# Editing a minibinder against a Paraburkholderia response regulator

Target, a Paraburkholderia response regulator or one domain of it: MPARPEQTAETLALGPVRLLLVDDNQDALMSLGILLELEGHSVTTASSGRDAIRLMTEARPEVAIIDVGMPDVDGFDVARAVRSDRHLDHVVLVALTGYAVESDKSRALAAGFDYHLTKPLSLERLQYILANRTGGKLGGLV

Starting binder: GAERLARRFVKRNRDEFESEKEAERFYDKFIRLYPTLKLRIPEPLTDEELERMMEKLLEIMKRQR

Predicted starting complex, target first:
């Protein structure tokens, strides 16, 4: 009797996702980028908000993870730019904010982020967000 | 911890480096990146995860040659 290999999926198996990481800290970009590539994802990095906006079109990410505390063009500016462009409606925006900065959660939602994560980043929570992004726009906070 | 694992990785993979200077740059980059990763990712990384991270870093550095 042949066994069906797909019937015992208790794991949060996640296929490759096209990710954009946005952070002005180069070591943070490299470290997180390496880790996410090891999880099987395709990672593009941007070290400024301006580059992030450009790469939304050029790299066509499915999910962008954006540190909101960048100088000049900050992560909230990036989110607003993305949400003002109909061609980018599909991009899932994840805000990465400083620990214990409660007002950033409200600001992230207002700017059009779909999810909010605090530093330090929990890989488990990020993978959960990535796994549940399908089926259209995510309807609520996790 | 991380320093010992990185030195062991460089020693075990010496043939993967084109020069002693490249091996030193790899070690220094990994050690510099490790504290930044821990600030972003609070969960303890296992030795196996750290070794896979070092393999990826080496791959990236080879592409930049």
């Amino acid at each position: 009797m042949p066994a069906r290999p797909e019937q015992t999926a208790e794991t949060l198996a996640l296929g490759p996702v096209r990710l954009l990481l946005v952070d002005d800290n180069q070591d943070a970009l490299m470290s997180l980028g390496i880790l996410l590539e090891l999880e099987g994802h395709s990672v593009t990095t941007a070290s400024s908000g301006r580059d992030a906006i450009r790469l939304m079109t050029e790299a066509r990410p499915e999910v962008a993870i954006i540190d909101v505390g960048m100088p000049d063009v900050d992560g909230f500016d990036v989110a607003r730019a993305v949400r003002s462009d109909r061609h980018l409606d599909h991009v899932v925006l994840v805000a990465l904010t400083g620990y214990a900065v409660e007002s950033d959660k409200s600001r992230a939602l207002a700017a059009g982020f779909d999810y909010h994560l605090t530093k330090p980043l929990s890989l488990e929570r990020l993978q959960y967000i990535l796994a549940n992004r399908t089926g259209g726009k995510l309807g609520g906070l996790v | 911890g991380a320093e010992r694992l990185a030195r062991r990785f460089v020693k075990r993979n010496r043939d993967e480096f084109e020069s002693e200077k490249e091996a030193e740059r790899f070690y220094d980059k990994f050690i510099r990146l490790y504290p930044t990763l821990k600030l972003r990712i609070p969960e303890p990384l296992t030795d196996e995860e750290l070794e896979r991270m070092m393999e990826k870093l080496l791959e990236i550095m080879k592409r930049q040659r």

Every structure and every effect on binding here is computed rather than measured.

## Round 1

Problem: Do the binder edits L33->E and L37->M disrupt association with the target?

Solution: Yes, association is predicted to weaken. In helix 2, L33 lies against target D27 and M30, and L37 against target S31 and L35. The variant cannot be placed reliably. Glutamate may repel target D27, but either edit could be responsible.

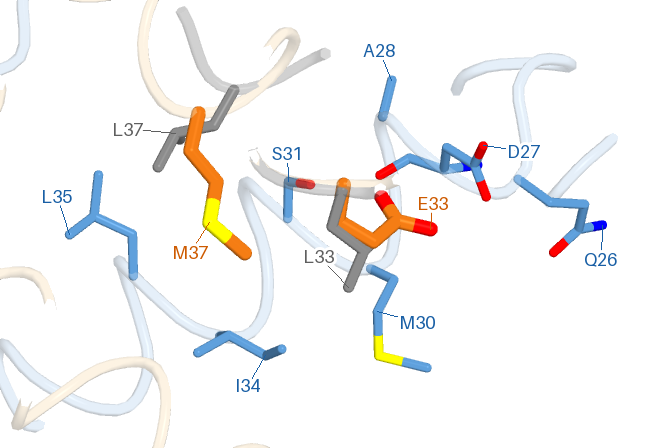
L33->E and L37->M overlaid on the earlier pose near target D27, M30, S31 and L35, with old side chains gray, new ones orange and target residues blue. Each close-up shows one of several predicted models, with close polar atoms joined by dashes; the discussion ignores those that don't recur across predictions.

## Round 2

Problem: If built, would the L33->G variant beat the working design at binding?

Solution: Probably not; it is predicted to fall short. Glycine removes the side chain that meets target D27 and M30, and the pose becomes uncertain. In this setting, leucine's packing or its support of the helix seems to matter.

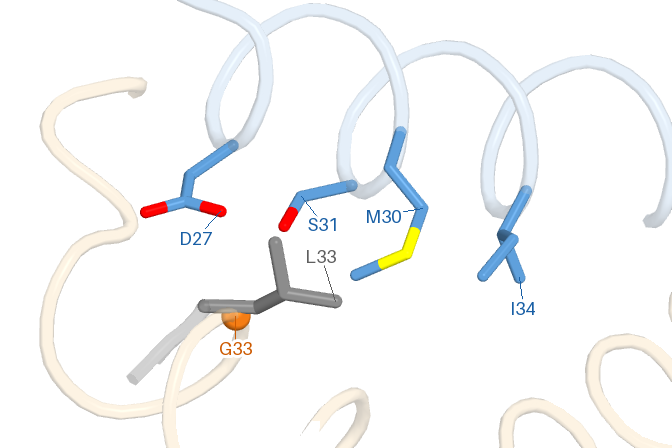
L33->G beside target D27, M30, S31 and I34.

## Round 3

Problem: Does K56->Y leave the binder binding better or worse than the working design?

Solution: Worse, by prediction. From helix 3, K56 rests on target I34, E37 and L38, and tyrosine yields no dependable pose. Lysine's flexible chain and positive tip plausibly suit this greasy patch with its acidic neighbor.

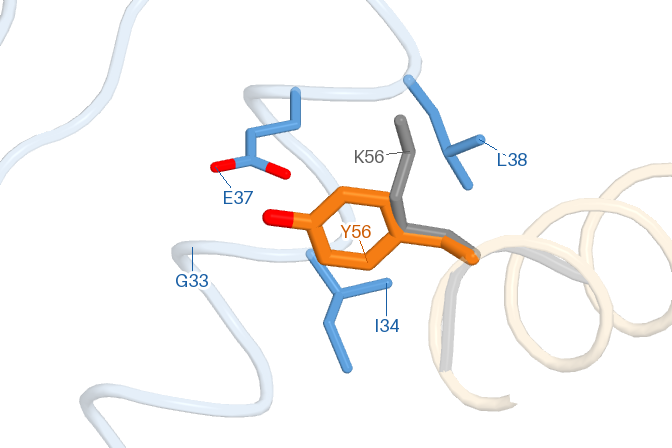
K56->Y overlaid on the earlier pose near target I34, E37 and L38.

## Round 4

Problem: Quick check on L33->H with K56->V: gain, loss or wash?

Solution: A predicted loss, with no clear placement on the target. Histidine is more polar than the leucine facing target M30, while valine lacks lysine's reach and charge near target E37. Either could contribute.

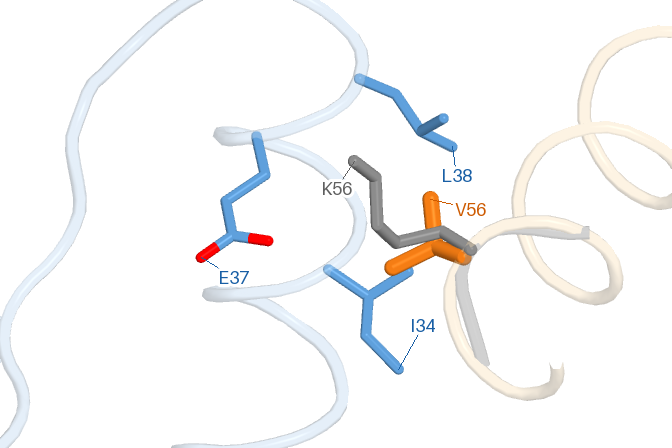
K56->V overlaid on the earlier pose near target I34, E37 and L38.

## Round 5

Problem: Do E18->P, L39->Y and I41->V disrupt association?

Solution: No, modelled association is about the same, so the working design stays. Loop position 18 has no lasting target contact either way. In helix 2, L39 grazes target P120, and tyrosine adds only glancing contact with target K119 and L121. Valine keeps loop position 41 against target L35. Elsewhere, binder K29 meets target M30 and binder T36 hydrogen-bonds to target S31, without evident benefit.

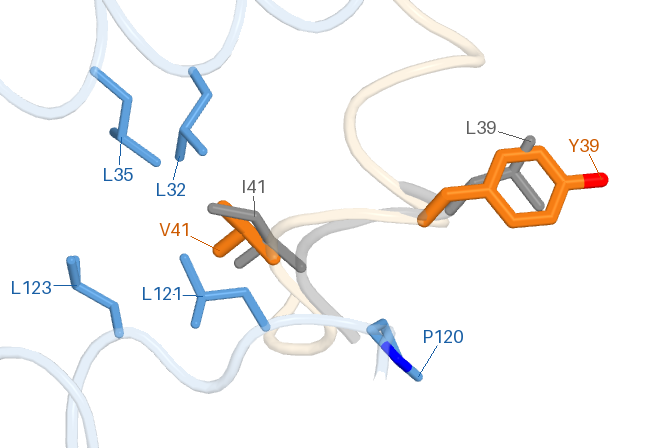
I41->V and L39->Y near target L35, P120 and L121.

## Round 6

Problem: Would a variant with L33->T and R40->Y outdo the working design?

Solution: Probably not; they are predicted to be even, and neither edit is kept. Threonine retains contact with target D27 and M30. In helix 2, R40 only skims target A28 and P120 through S122. Tyrosine settles against target A28, L32, L96 and K119, hydrogen-bonds to target D23 and pairs its backbone with target L121. Binder T36 also gains hydrogen bonds. The edits may offset each other, since the added contacts bring no net advantage.

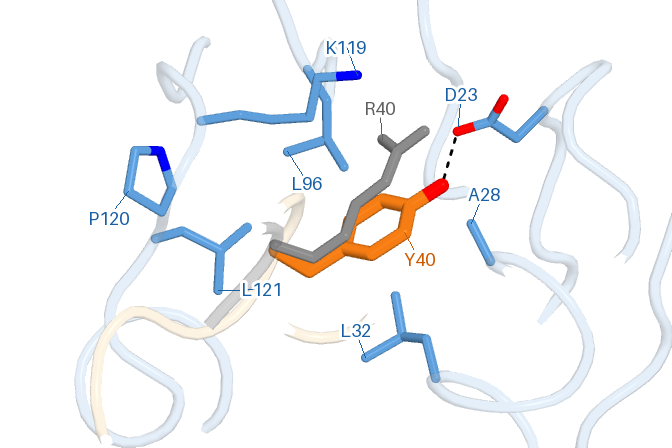
R40->Y among target D23, A28, L32, L96, K119 and L121.

## Round 7

Problem: Is binding better or worse with L37->Y and E43->K?

Solution: Worse, the prediction says, and the pose is unresolved. Lysine removes a like-charge pairing between the binder's loop residue E43 and target E124, which should help in principle. Tyrosine may be too bulky for leucine's place against target S31 and L35, though neither edit is tested alone.

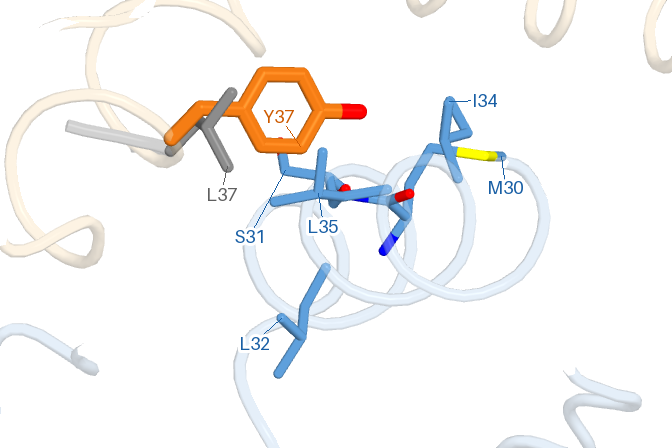
L37->Y overlaid on the earlier pose near target S31 and L35.

## Round 8

Problem: K29->E with R40->L: gain, loss or wash?

Solution: A predicted gain, and both edits enter the working design. Position 29, in helix 2, holds no steady target contact before or after. Where R40 only brushes the surface, leucine nestles against target A28 and L32 and forms a backbone hydrogen bond with target L121. An uncharged side chain plausibly suits this nonpolar spot, but the pair shares the credit.

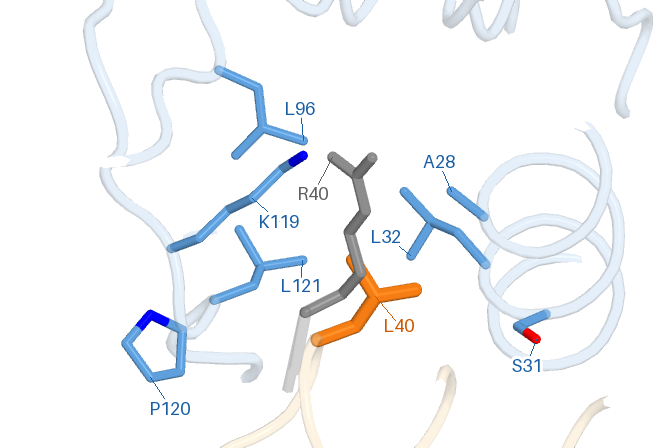
R40->L near target A28, L32 and L121.

## Round 9

Problem: Do L33->F, L37->Q and L57->M disrupt association?

Solution: Yes, predicted association drops sharply, and no trustworthy pose emerges. The leucines cover target D27 and M30 (position 33), S31 (position 37) and I34 (position 57, in helix 3). Changing their shapes together, and making one polar, may spoil the fit along this target helix.

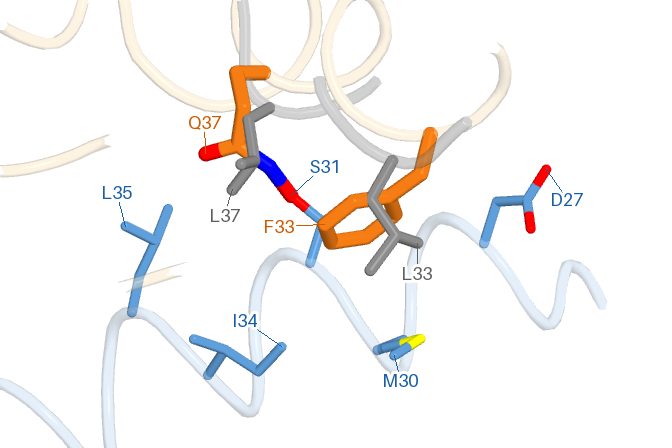
L33->F and L37->Q near target D27, M30, S31 and L35.

## Round 10

Problem: Would L39->Y alone beat the working design?

Solution: Probably not; the prediction is a tie, and leucine stays. L39 lightly touches target P120, and tyrosine just reaches target K119 too. The position appears too peripheral for a larger ring to help.

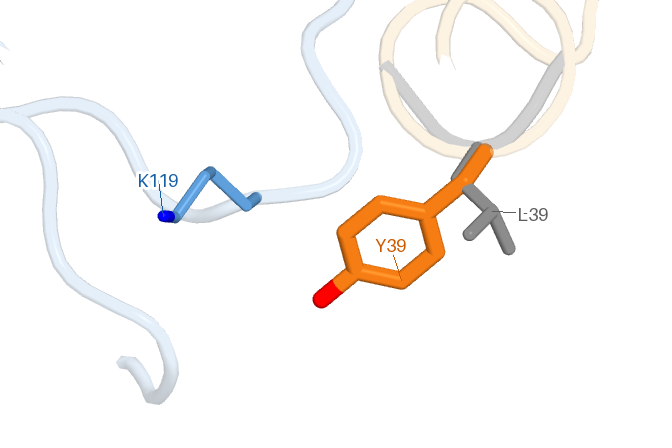
L39->Y beside target K119.

## Round 11

Problem: Do G1->S, L33->N and I41->V leave binding better or worse?

Solution: Worse, as computed, with the binder's placement in doubt. G1, at the chain's start, has no stable target contact. I41 now touches target L35 and L121, and valine was tolerated in round 5. Polar asparagine facing target M30 is therefore a suspect, though unproven.

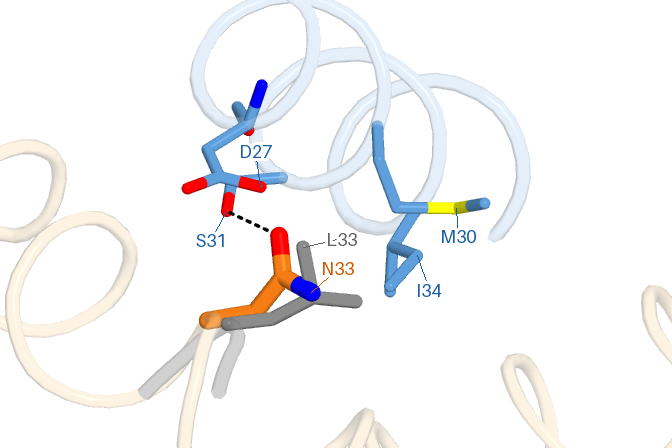
L33->N beside target D27, M30 and S31.

## Round 12

Problem: Gain, loss or wash for L33->I, E43->Q and K56->Y?

Solution: A large predicted loss, without a credible pose. E43 has no regular target contact here, and isoleucine changes the branching next to target D27 and M30. Tyrosine, unfavorable alone in round 3, removes the salt bridge K56 now makes with target E37, which may explain part of the drop.

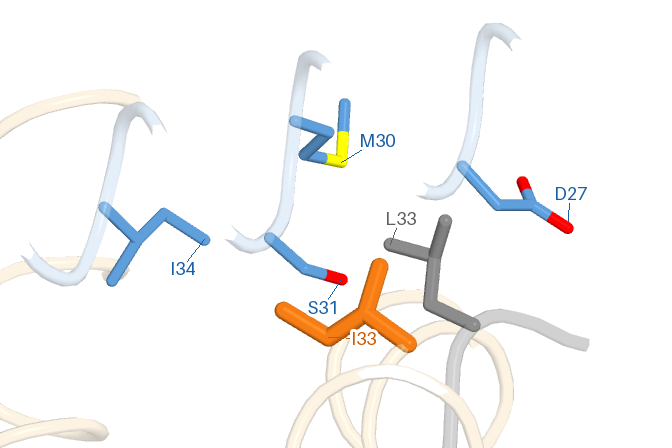
L33->I beside target D27, M30 and S31.

## Round 13

Problem: Do L33->V, E43->A and L57->W disrupt association?

Solution: Yes, predicted association weakens, although the pose holds. Valine keeps target D27 and M30 and adds S31, tryptophan extends from target I34 to M30, and position 43 stays out of contact. Binder L40 gains target L35 but loses its backbone bond to target L121. These contacts do not clearly explain the decline.

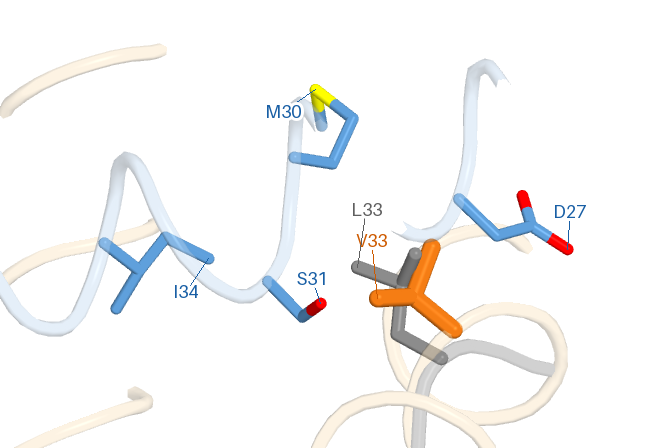
L33->V beside target D27, M30 and S31.

## Round 14

Problem: Would a binder with L33->S and P42->S surpass the working design?

Solution: Probably not; it is predicted to fall far short, and its pose is unreliable. L33 covers target D27 and M30, while the loop's P42 sits against target P120 and L121. The serines offer less nonpolar surface at both sites and may loosen the loop.

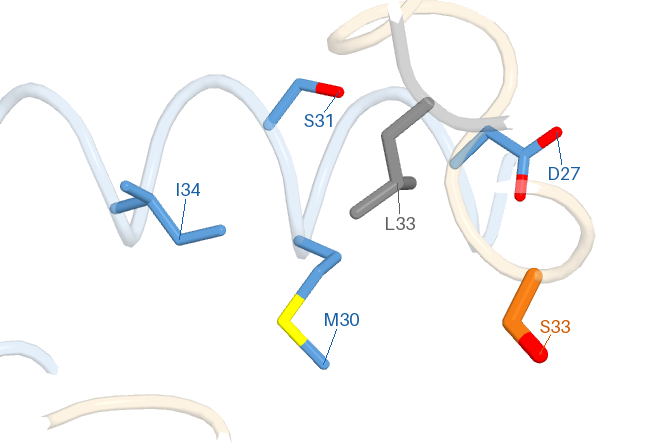
L33->S overlaid on the earlier pose near target D27 and M30.

## Round 15

Problem: Does L57->F leave binding better or worse?

Solution: Far better, by prediction, and F57 joins the working design. Leucine reaches only target I34, whereas phenylalanine spans target M30 and I34. Binder R32 gains contact with target D27, and binder T36 moves from target D27 to S31. Binder L40 gains target L35 and loses its backbone bond to target L121, so that loss alone seems a poor explanation for round 13.

The ring probably fills this nonpolar patch well. Tryptophan reached the same target residues in a weaker variant, so either its bulk or its companion edits may have hurt.

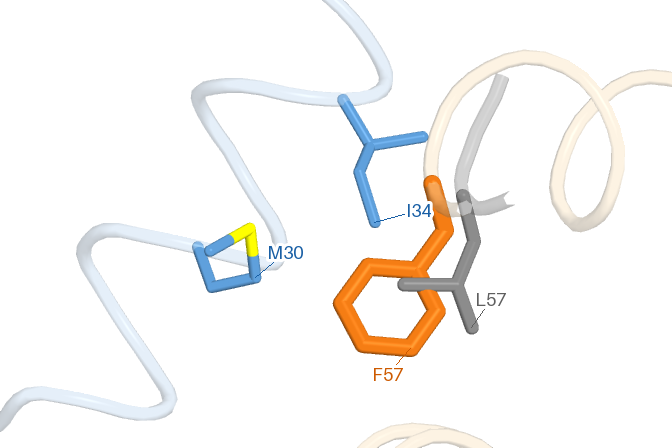
L57->F against target M30 and I34.

## Round 16

Problem: What about L33->G, P42->T and E49->L: gain, loss or wash?

Solution: A predicted gain, and all three are carried forward. The pose shifts, with G33 only skimming target D27, M30 and S31. P42 has no consistent contact by this stage, but threonine lies against target P120 and makes a backbone hydrogen bond with target L121. In helix 3, leucine reaches target L35, which E49 does not. Binder T36 trades target S31 for D27 and A28, and binder L40 trades target S31 and L35 for K119.

Glycine alone hurt in round 2. The new contacts and F57 may compensate for it, or the shifted pose may favor a small residue.

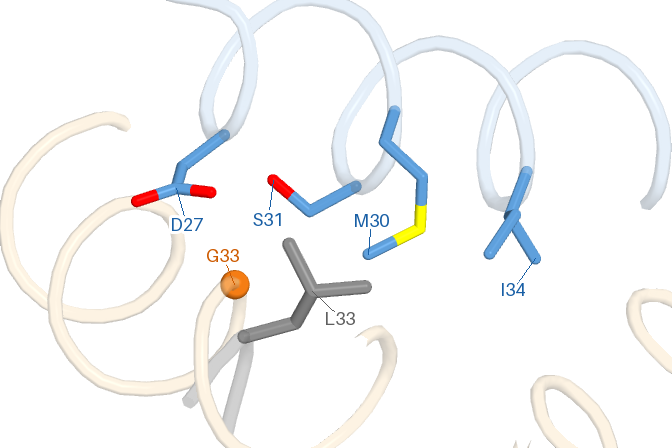
L33->G near target D27, M30, S31 and I34.

## Round 17

Problem: Do E29->D, F30->Q and R32->I, all in helix 2, disrupt association?

Solution: Yes, severely, according to the prediction. E29 and F30 only graze target M30; glutamine keeps that touch and aspartate loses it. Isoleucine gives up R32's packing and salt bridge with target D27, and binder I60 loses target I34. The missing charge pair is a likely cause, though replacing F30 could also unsettle the binder's fold.

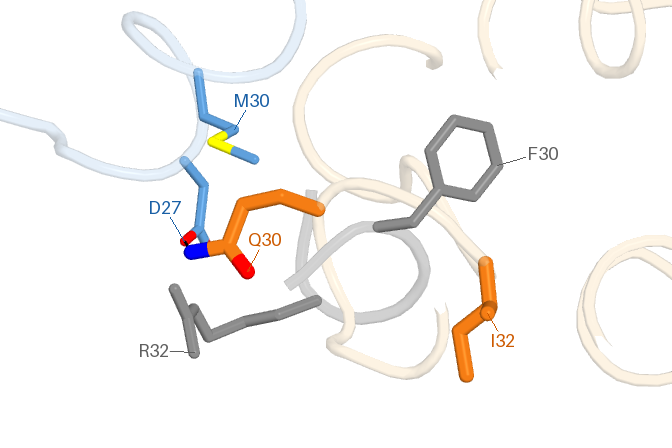
F30->Q and R32->I near target D27 and M30.

## Round 18

Problem: Would T36->Y with M53->W beat the working design?

Solution: Probably not; it is predicted to fall well short. In helix 2, tyrosine adds target N25 to threonine's contacts with target D27 and A28. In helix 3, tryptophan keeps methionine's contacts with target I34 and L35, adds M30 and hydrogen-bonds to the target's S31 backbone. Binder G33 and I41 gain contacts too, but binder L40 loses target K119 and binder L49 loses target L35. The large rings may displace well-seated neighbors.

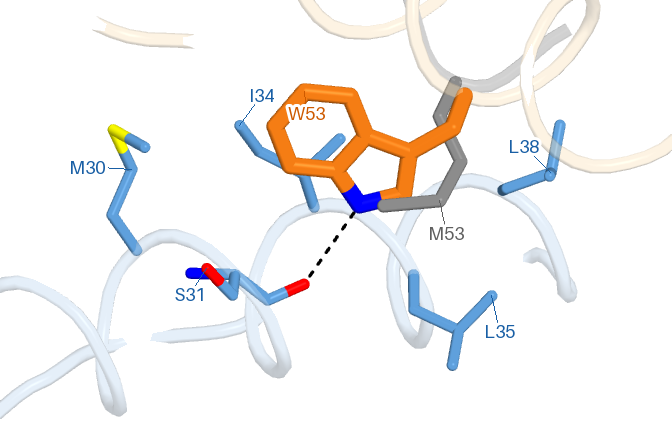
M53->W among target M30, S31, I34 and L35.

## What this target wants

The best design comes from round 16 and is predicted to bind far better than the start. It carries K29->E, L33->G, R40->L, P42->T, E49->L and L57->F.

Final binder: GAERLARRFVKRNRDEFESEKEAERFYDEFIRGYPTLKLLITEPLTDELLERMMEKFLEIMKRQR

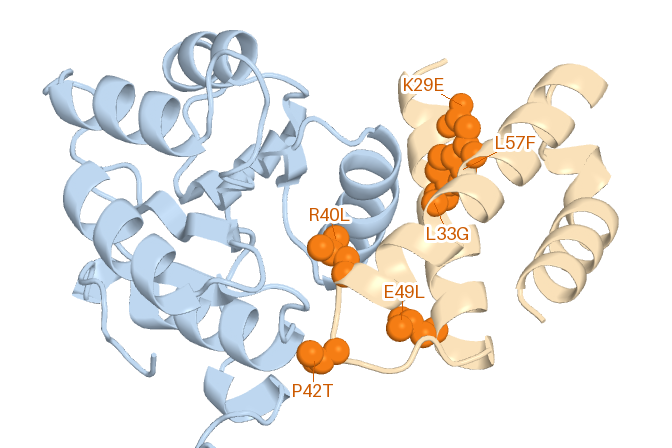
The final complex, with the target pale blue, the binder pale orange and side chains that differ from the start as orange spheres.

The predictions favor nonpolar cover over the target helix bearing I34, L35 and L38, supplied by binder L37, L49, M53, F57 and I60. Phenylalanine at 57 is the only gain traced to a single edit.

Around that patch, they favor positive side chains opposite the target's acids: binder R32 pairs with target D27, while binder K56 and R63 meet target E37. Compact binder T36 fits against target D27 and A28, and binder L40 against target L32. Binder L40 and T42 form backbone hydrogen bonds with target L121, and binder I41 and E43 continue along the target to L123.

The predictions argue against replacing binder R32, L37 or K56, and against large rings at 36 and 53 together, though most of that evidence comes from combined edits. Enlarging position 39 offers little. Position 33 depends on context, with glycine favored only alongside the later edits. Extra contacts alone do not ensure better predicted binding.